# Mutating an antibody Fv against a Roadblock/LAMTOR2 domain

The starting design was an antibody Fv that sat across a strand, an adjoining loop and a helix of its target, a Roadblock/LAMTOR2 domain-containing protein from Nitrososphaerota. All structures and outcomes described here were computed rather than measured.

Target sequence: MSRQHSPLDVCNQILEMDDSIRFVGRIKDKKVVAFARNTSKTPLLDSELGNMAHYWASIKAGVEEMFDGPLGKTNWMITAKEYVKLVTLFLDDGLLIFSLEVEADHDSIIKQIQNLNLSL

Starting design: VH: QVQLVQSGAEVKKPGASVKVSCKASGYTYTNDFINWMRQAPGQGLEWMGWIDPYDGDTKYADKFQGRVTFTLDTSISTAYMELSRLRSDDTAVYYCAREVGRRSYFEYWGQGTLVTVSS VL: DVVMTQSPLSLPVTLGQPASISCRSSQSLLLGFDTYLLHWYLQKPGQSPQLLIYKGSNRASGVPDRFSGSGSGTDFTLKISRVEAEDVGVYYCMQSFHMPDTFGQGTKLEIK

This is the structural model for those sequences.
Amino acid sequence: MSRQHSPLDVCNQILEMDDSIRFVGRIKDKKVVAFARNTSKTPLLDSELGNMAHYWASIKAGVEEMFDGPLGKTNWMITAKEYVKLVTLFLDDGLLIFSLEVEADHDSIIKQIQNLNLSL
Amino acid sequence: QVQLVQSGAEVKKPGASVKVSCKASGYTYTNDFINWMRQAPGQGLEWMGWIDPYDGDTKYADKFQGRVTFTLDTSISTAYMELSRLRSDDTAVYYCAREVGRRSYFEYWGQGTLVTVSS
Amino acid sequence: DVVMTQSPLSLPVTLGQPASISCRSSQSLLLGFDTYLLHWYLQKPGQSPQLLIYKGSNRASGVPDRFSGSGSGTDFTLKISRVEAEDVGVYYCMQSFHMPDTFGQGTKLEIK
């Protein structure tokens, strides 16, 4: 019998999957509804910039949807920065955003997260 | 200085619609959400929803879904709230408020617009 | 919907004396480990609401330090260390964690 987990429980589960994951955030209606972070790593953004990063991820996700007709639905997107990789995973009811160390194997990590069956 | 200036009081009959304006001044229009609240006479505050000025996206409280529409005219920095199929229990002061930085609280409020619905 | 319950609803206070207003949420308002999405507004007579306290305990710009907020989880308190004549009005708590945003019923503070 599967049991529905809270958004925070999901964030924590994902964070524990791999030490290269720096934070995990859950977004609904352009707002953070849960987040967890690897407390062994120094945050790269303060809380205000972090809030703005989640909002802009929502905007970018919305822009990608204009191409869904000819290109199909967006599964995920990645922004490779000098110090971090930011991944946005598209869910039916919002977004899952996480950041990775630049050396991380993002393809493997994304596949593992997708295989969690985030039916929550 | 940040200012939100709303349109004047309105008297409407049941079944009509009302459109309240909320004009921002004192800063360039930003991507801060504009929230709408109302307050019936002698009652508390009720959240109605928000509009994102960046892309026009909206969220409505379930109670108002289907009767309320938020719109923007970015050329004049003005948000609008339109409420249709008015009933006497829609009599209230309607407020717009700015949600700075999507912080989920309202730092700046309009002066309020009284809408009276009576036959 | 999250129910916000304020007490007392009517609060007569002598000038210069402390005042305390309670706000209880039907659900936890804790985001992450230390962020409470609970805010306080004052609506002075004939005016729009104004922000007093955000995220449980942070004073908004221009709010005197006699106002303080505290609490955690579901129980929150607004305190005024010394009530002044300008503090008269209705105080509202608001939660912004669970959609839709919801307000308490209001606490009317009056000078007796």
């Amino acid at each position: 019998m599967s049991r529905q987990h809270s958004p925070l429980d999901v964030c924590n589960q994902i964070l524990e999957m791999d030490d290269s994951i720096r934070f995990v955030g859950r977004i609904k209606d352009k707002k953070v509804v849960a987040f967890a972070r690897n407390t062994s790593k120094t945050p790269l953004l303060d809380s205000e910039l972090g809030n703005m990063a989640h909002y802009w991820a929502s905007i970018k996700a919305g822009v990608e949807e204009m191409f869904d007709g000819p290109l199909g639905k967006t599964n995920w997107m990645i922004t490779a920065k000098e110090y971090v990789k930011l991944v946005t995973l598209f869910l039916d009811d919002g977004l899952l955003i996480f950041s990775l160390e630049v050396e991380a194997d993002h393809d493997s990590i994304i596949k593992q997260i997708q295989n969690l069956n985030l039916s929550l | 200085q940040v200012q939100l200036v709303q349109s004047g009081a309105e008297v409407k009959k049941p079944g009509a619609s009302v459109k309240v304006s909320c004009k921002a001044s004192g800063y360039t229009y930003t991507n801060d959400f504009i929230n709408w609240m109302r307050q019936a006479p002698g009652q508390g505050l009720e959240w109605m929803g928000w509009i994102d000025p960046y892309d026009g996206d909206t969220k409505y409280a379930d109670k108002f879904q289907g009767r309320v529409t938020f719109t923007l005219d970015t050329s004049i920095s003005t948000a609008y709230m339109e409420l249709s199929r008015l009933r006497s229990d829609d009599t209230a002061v309607y407020y717009c408020a700015r949600e700075v930085g999507r912080r989920s609280y309202f730092e700046y409020w309009g002066q309020g617009t009284l809408v009276t619905v009576s036959s | 919907d999250v129910v916000m319950t304020q007490s007392p609803l009517s609060l007569p206070v002598t000038l210069g004396q402390p005042a305390s207003i309670s706000c209880r949420s039907s659900q936890s308002l804790l985001l992450g480990f230390d962020t409470y999405l609970l805010h306080w507004y004052l609506q002075k007579p004939g005016q729009s609401p104004q922000l007093l306290i955000y995220k449980g305990s942070n004073r908004a710009s221009g709010v005197p330090d006699r106002f303080s907020g505290s609490g955690s989880g579901t129980d929150f308190t607004l305190k005024i260390s010394r009530v002044e004549a300008e503090d008269v009005g209705v105080y509202y708590c608001m939660q912004s964690f669970h959609m839709p945003d919801t307000f308490g019923q209001g606490t009317k503070l009056e000078i007796k």

HC and LC mark the binder's heavy and light chains, each numbered sequentially. Residues without a chain label belong to the target.

HC Asp52, HC Asp55 and HC Asp57 surrounded target Lys30 with salt bridges, while HC Lys59 paired with Asp29 and HC Glu99 with Lys31. HC Phe33 lay against Lys30, Lys31 and Tyr55. Along the helix, HC Tyr54 met Trp56 and Ile59, and HC Arg102 met Met52 and Tyr55. HC Arg103 paired with Glu48. On the strand, LC Leu31 covered Val33 through Phe35, and LC Phe97 touched Val33.

Each candidate was compared with its parent sequence, the best design up to that point.

## HC Asp52Met + HC Arg103Asn

Under these mutations, predicted affinity went down. HC Asp52 had paired with Lys30 and hydrogen-bonded to Tyr55, and HC Arg103 had paired with Glu48. The candidate could not be placed reliably. Neutral replacements cannot form salt bridges, a plausible cost, though neither mutation was tested alone.

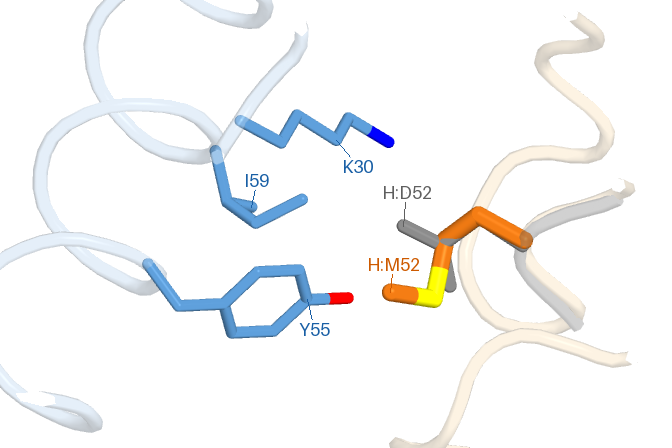
HC Asp52Met overlaid on the parent pose near target Lys30, Tyr55 and Ile59, with the old side chain gray, the new one orange and target residues blue. Throughout, dashed lines are the polar contacts of just the one model drawn; the text goes by what most predictions agree on, which may be fewer bonds.

## HC Phe33His

HC Phe33His probably left the binder holding the target less tightly, according to the prediction. The phenylalanine, in CDR-H1, had rested against Lys30, Lys31 and Tyr55. No dependable pose emerged for histidine, whose smaller, more polar ring may suit the lysines' hydrocarbon stems less well.

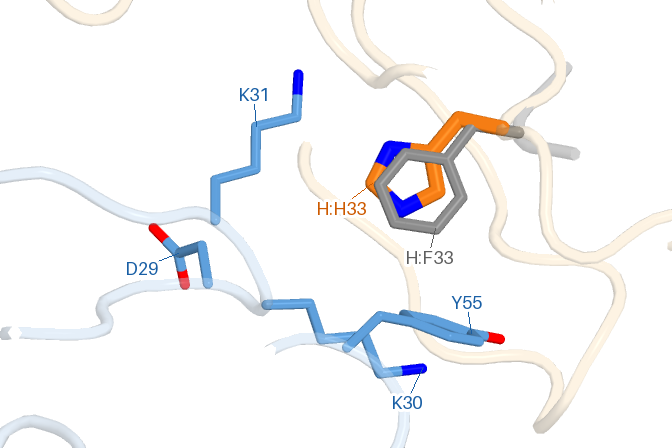
HC Phe33His overlaid on the parent pose beside target Asp29, Lys30, Lys31 and Tyr55.

## HC Tyr54Val + HC Asp55Gly

This variant lost predicted affinity. Its binding geometry was uncertain, but valine lacks the reach that had brought HC Tyr54 to Trp56 and Ile59, and glycine cannot pair with Lys30. Glycine may also have loosened CDR-H2. The starting design remained the parent sequence.

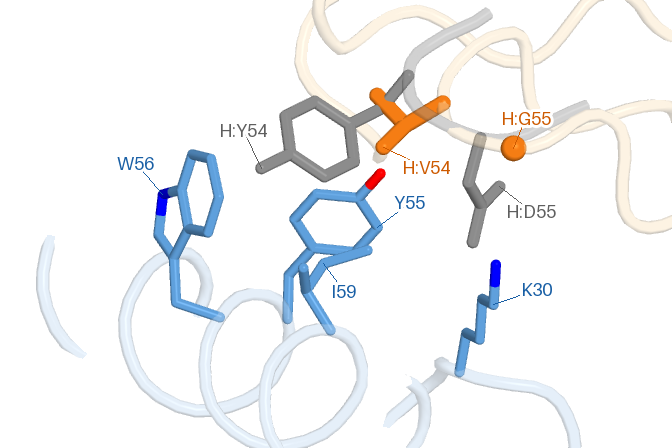
HC Tyr54Val + HC Asp55Gly with target Lys30, Tyr55, Trp56 and Ile59.

## HC Tyr54Asn + LC Phe97Leu

In the computational screen, this pair was predicted to strengthen binding greatly. HC Asn54 exchanged packing against Trp56 and Ile59 for a hydrogen bond to Tyr55, while LC Leu97, in CDR-L3, kept the Val33 contact.

Elsewhere, HC Trp50 gained contact with Lys31, LC Leu30 reached Leu8, and LC Leu31 formed a backbone-to-backbone hydrogen bond with Phe35. Smaller side chains may have let the Fv settle closer, although the credit could not be divided between them. Both mutations were carried forward.

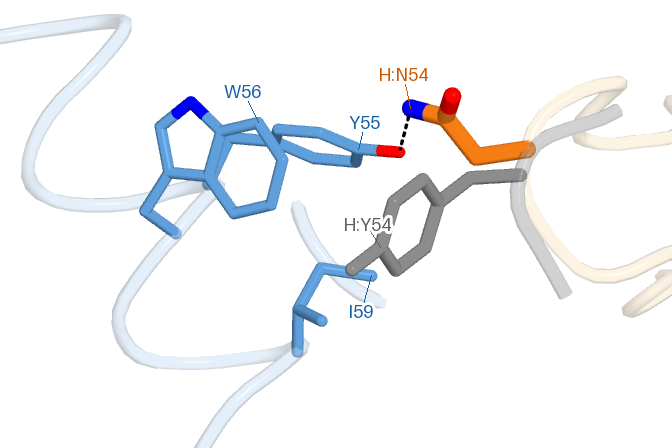
HC Tyr54Asn with target Tyr55, Trp56 and Ile59.

## LC Leu30Met

LC Leu30Met was worth a look because it hardly moved predicted binding. Both side chains reached from CDR-L1 to the helical Leu8, suggesting that either aliphatic shape could serve there. The parent sequence kept leucine.

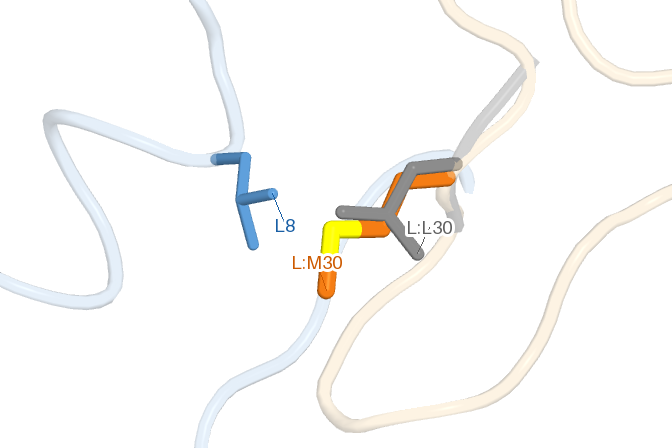
LC Leu30Met beside target Leu8.

## HC Arg102Lys + LC Leu97Ile

With these mutations, modelled affinity held about steady. HC Lys102, in CDR-H3, retained the Tyr55 contact but lost Met52, and LC Ile97 still met Val33. Preserving charge at one site and hydrophobicity at the other apparently sufficed. Neither mutation was adopted.

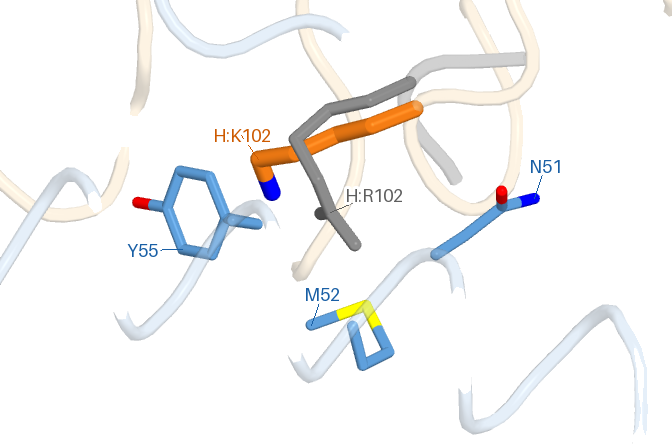
HC Arg102Lys with target Asn51, Met52 and Tyr55.

## HC Phe33Gln + HC Asp57Arg

This pair was expected to leave the binder attached far less tightly. Both original residues had contacted Lys30, but the candidate sat differently, with HC Gln33 hydrogen-bonding to Lys111 and HC Arg57 pairing with Asp107. Removing a ring and putting positive charge beside Lys30 probably disfavored the original site. New polar contacts alone do not establish an improvement.

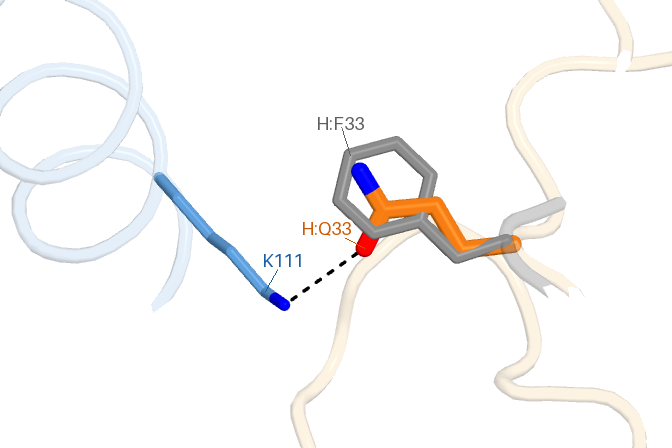
HC Phe33Gln near target Lys111, with the old binder overlaid on the new pose.

## HC Phe33Tyr + LC Leu31Tyr

The double-tyrosine variant lost a great deal of predicted affinity. LC Leu31 had fitted against Val32, Val33 and Phe35 while bonding to the Phe35 backbone. No trustworthy pose was found. A bulky ring might have disrupted that close approach, or the added hydroxyl at HC position 33 might have crowded Lys30, Lys31 or Tyr55.

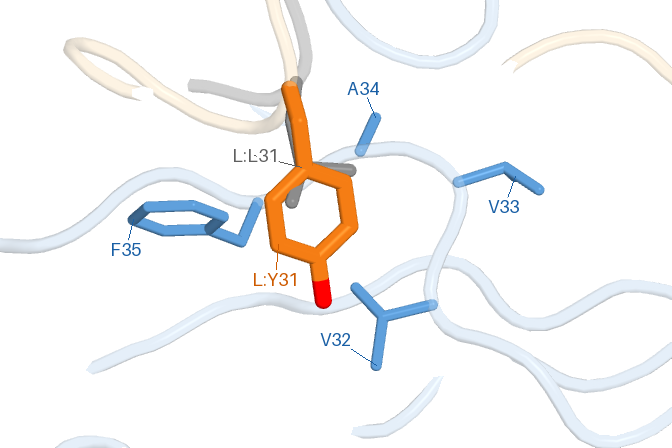
LC Leu31Tyr overlaid on the parent pose along target Val32, Val33, Ala34 and Phe35.

## HC Asn54Asp + HC Arg102Met

The screen predicted much weaker binding for this pair. HC Asn54 had hydrogen-bonded to Tyr55, and HC Arg102 had leaned on Met52 and Tyr55. The new contacts could not be established. Both mutations made the binder more negative, and another aspartate in the already acidic CDR-H2 may have been unfavorable.

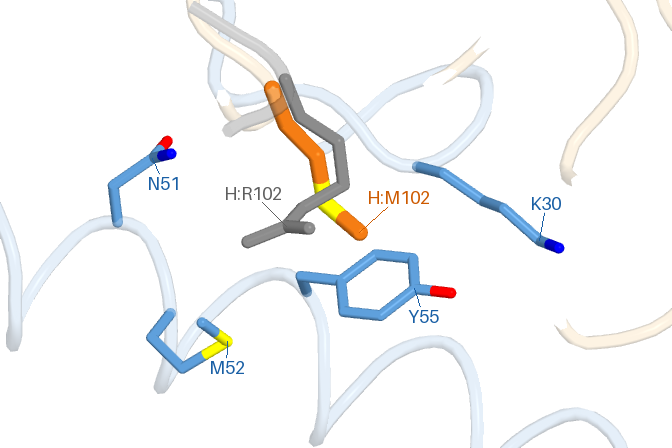
HC Arg102Met overlaid on the parent pose near target Lys30, Asn51, Met52 and Tyr55.

## HC Asp52Ser + HC Arg102Phe

This candidate merited a look because it severely impaired predicted binding. It had no reliable placement, but serine cannot reproduce the salt bridge from HC Asp52 to Lys30. A rigid phenylalanine might also have fitted Met52 and Tyr55 less well than flexible arginine.

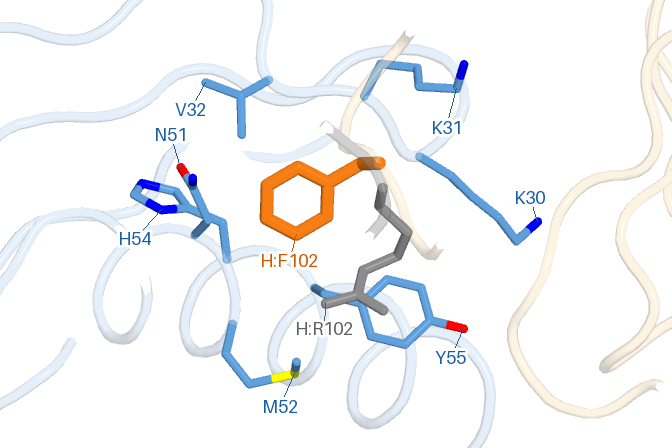
HC Arg102Phe with target residues including Lys30, Asn51, Met52 and Tyr55.

## HC Phe33Trp + LC Leu31Tyr

Under these mutations, computed affinity fell sharply. Both enlarged side chains that already touched the target, around Lys30 and Val33 respectively, so crowding was plausible, though the pose was unresolved. LC Leu31Tyr had now appeared in two large losses, but never without a mutation of HC Phe33.

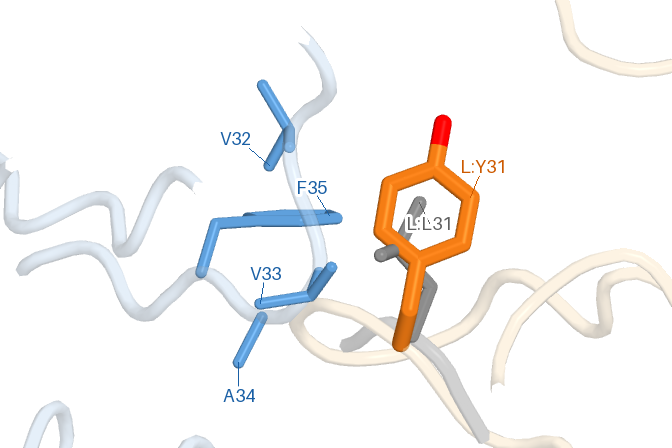
LC Leu31Tyr superimposed on the parent pose beside target Val32 through Phe35.

## HC Asp57Phe + LC Leu97Gln

By prediction, this pair probably left the binder gripping much less tightly. No convincing pose resulted. Phenylalanine removed a charge partner for Lys30, while glutamine put a polar amide where leucine had met Val33. Either mismatch could have mattered, and the parent sequence was retained.

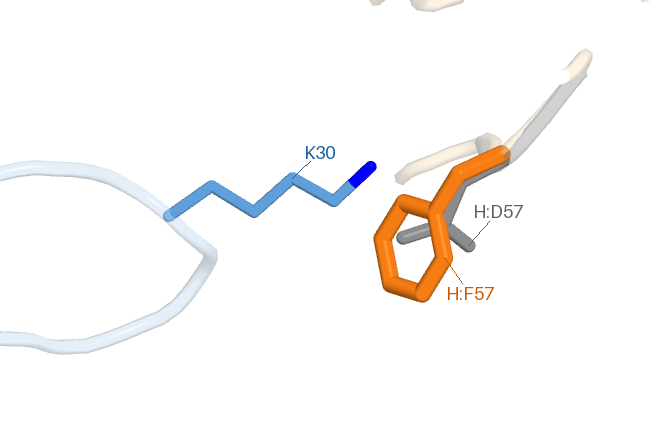
HC Asp57Phe overlaid on the parent pose beside target Lys30.

## LC Phe33Glu

The LC Phe33Glu variant gained predicted affinity. This CDR-L1 phenylalanine had touched Phe35, Arg37 and Thr39. Glutamate gave up Thr39, kept the other contacts and added a salt bridge to Arg37. Because this mutation was made alone, the gain belonged to it, most likely through charge complementarity. It joined the parent sequence.

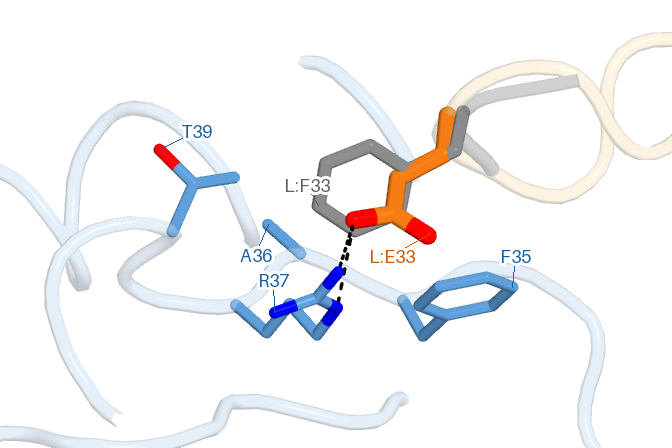
LC Phe33Glu with target Phe35, Ala36, Arg37 and Thr39.

## HC Lys59His + LC Glu33Thr

In the screen, these mutations were predicted to weaken binding markedly. HC Lys59 had paired with Asp29, and LC Glu33 with Arg37. The candidate's orientation was uncertain, but shorter, largely neutral replacements would probably have sacrificed both salt bridges. Neither was kept.

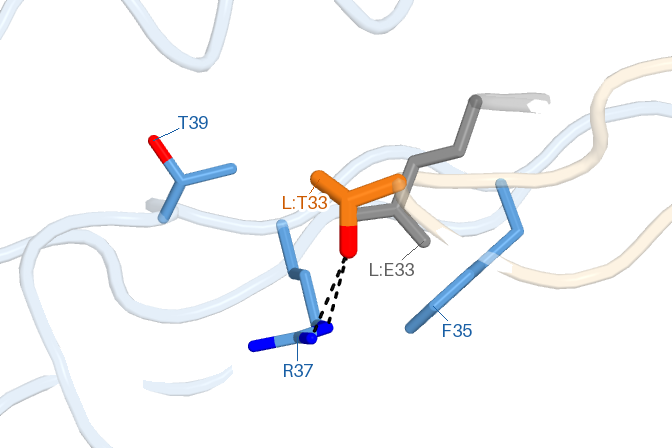
LC Glu33Thr with target Phe35, Arg37 and Thr39.

## HC Asn54Tyr + HC Arg103Leu

This pair deserved a look because it improved predicted binding. The restored HC Tyr54 gave up the Tyr55 hydrogen bond and regained Trp56 and Ile59. HC Leu103 traded the Glu48 salt bridge for contact with Asn51.

Added packing may have outweighed the lost polar interactions, which must compete with water. Since HC position 54 had changed in opposite directions in two improved candidates, each with a partner mutation, its own preference remained open. Both mutations were carried forward.

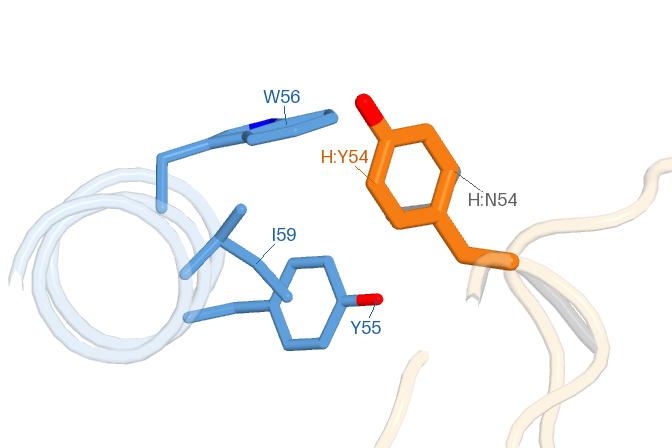
HC Asn54Tyr with target Tyr55, Trp56 and Ile59.

## HC Asp57Asn + HC Ser104Gly

With this pair, predicted affinity declined. HC Asn57 still touched Lys30 but lost the salt bridge, while HC position 104 only grazed Lys31 before and after. HC Gly101 gained a backbone hydrogen bond to Asn51, and LC Glu33 lost contact with Phe35. The missing charge was a likely cause, though a more flexible CDR-H3 could have contributed. The parent sequence stood.

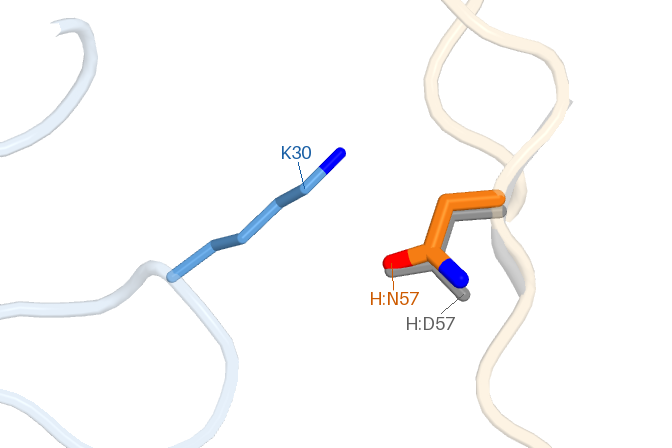
HC Asp57Asn beside target Lys30.

## The resulting design and the target's preferences

The best design carried HC Arg103Leu + LC Phe33Glu + LC Phe97Leu and was predicted to bind far better than the start.

Final design: VH: QVQLVQSGAEVKKPGASVKVSCKASGYTYTNDFINWMRQAPGQGLEWMGWIDPYDGDTKYADKFQGRVTFTLDTSISTAYMELSRLRSDDTAVYYCAREVGRLSYFEYWGQGTLVTVSS VL: DVVMTQSPLSLPVTLGQPASISCRSSQSLLLGEDTYLLHWYLQKPGQSPQLLIYKGSNRASGVPDRFSGSGSGTDFTLKISRVEAEDVGVYYCMQSLHMPDTFGQGTKLEIK

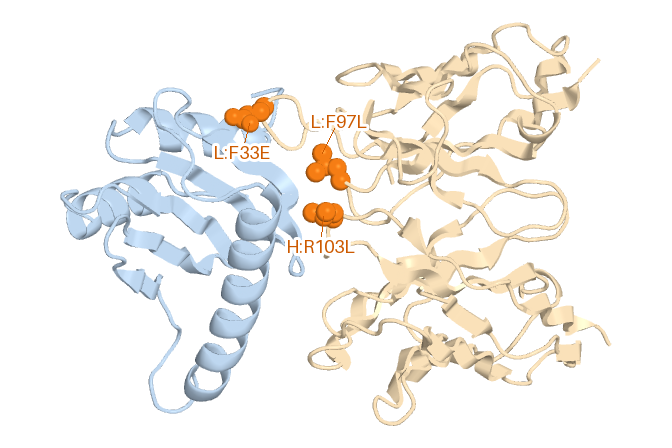
The final complex, with the target pale blue, the binder pale orange and side chains that differ from the start as orange spheres.

The predictions favored matched charges: aspartates at HC positions 52, 55 and 57 around Lys30, HC Lys59 opposite Asp29, and LC Glu33 opposite Arg37. HC Glu99 also paired with Lys31, but was never varied.

They also favored well-fitted packing, with HC Phe33 against Lys30, Lys31 and Tyr55, and LC Leu31 and LC Leu97 along the strand. HC Tyr54 and HC Leu103 covered the helix in the best design, though their separate contributions were unknown. Methionine was tolerated at LC position 30, as was lysine at HC position 102 together with isoleucine at LC position 97.

The predictions argued against neutralizing or reversing the charges around Lys30, replacing HC Phe33, enlarging LC Leu31, making LC position 97 polar, or removing the positive charge at HC position 102. Most of these cautions rested on paired mutations, so they applied more firmly to the combinations than to any single change.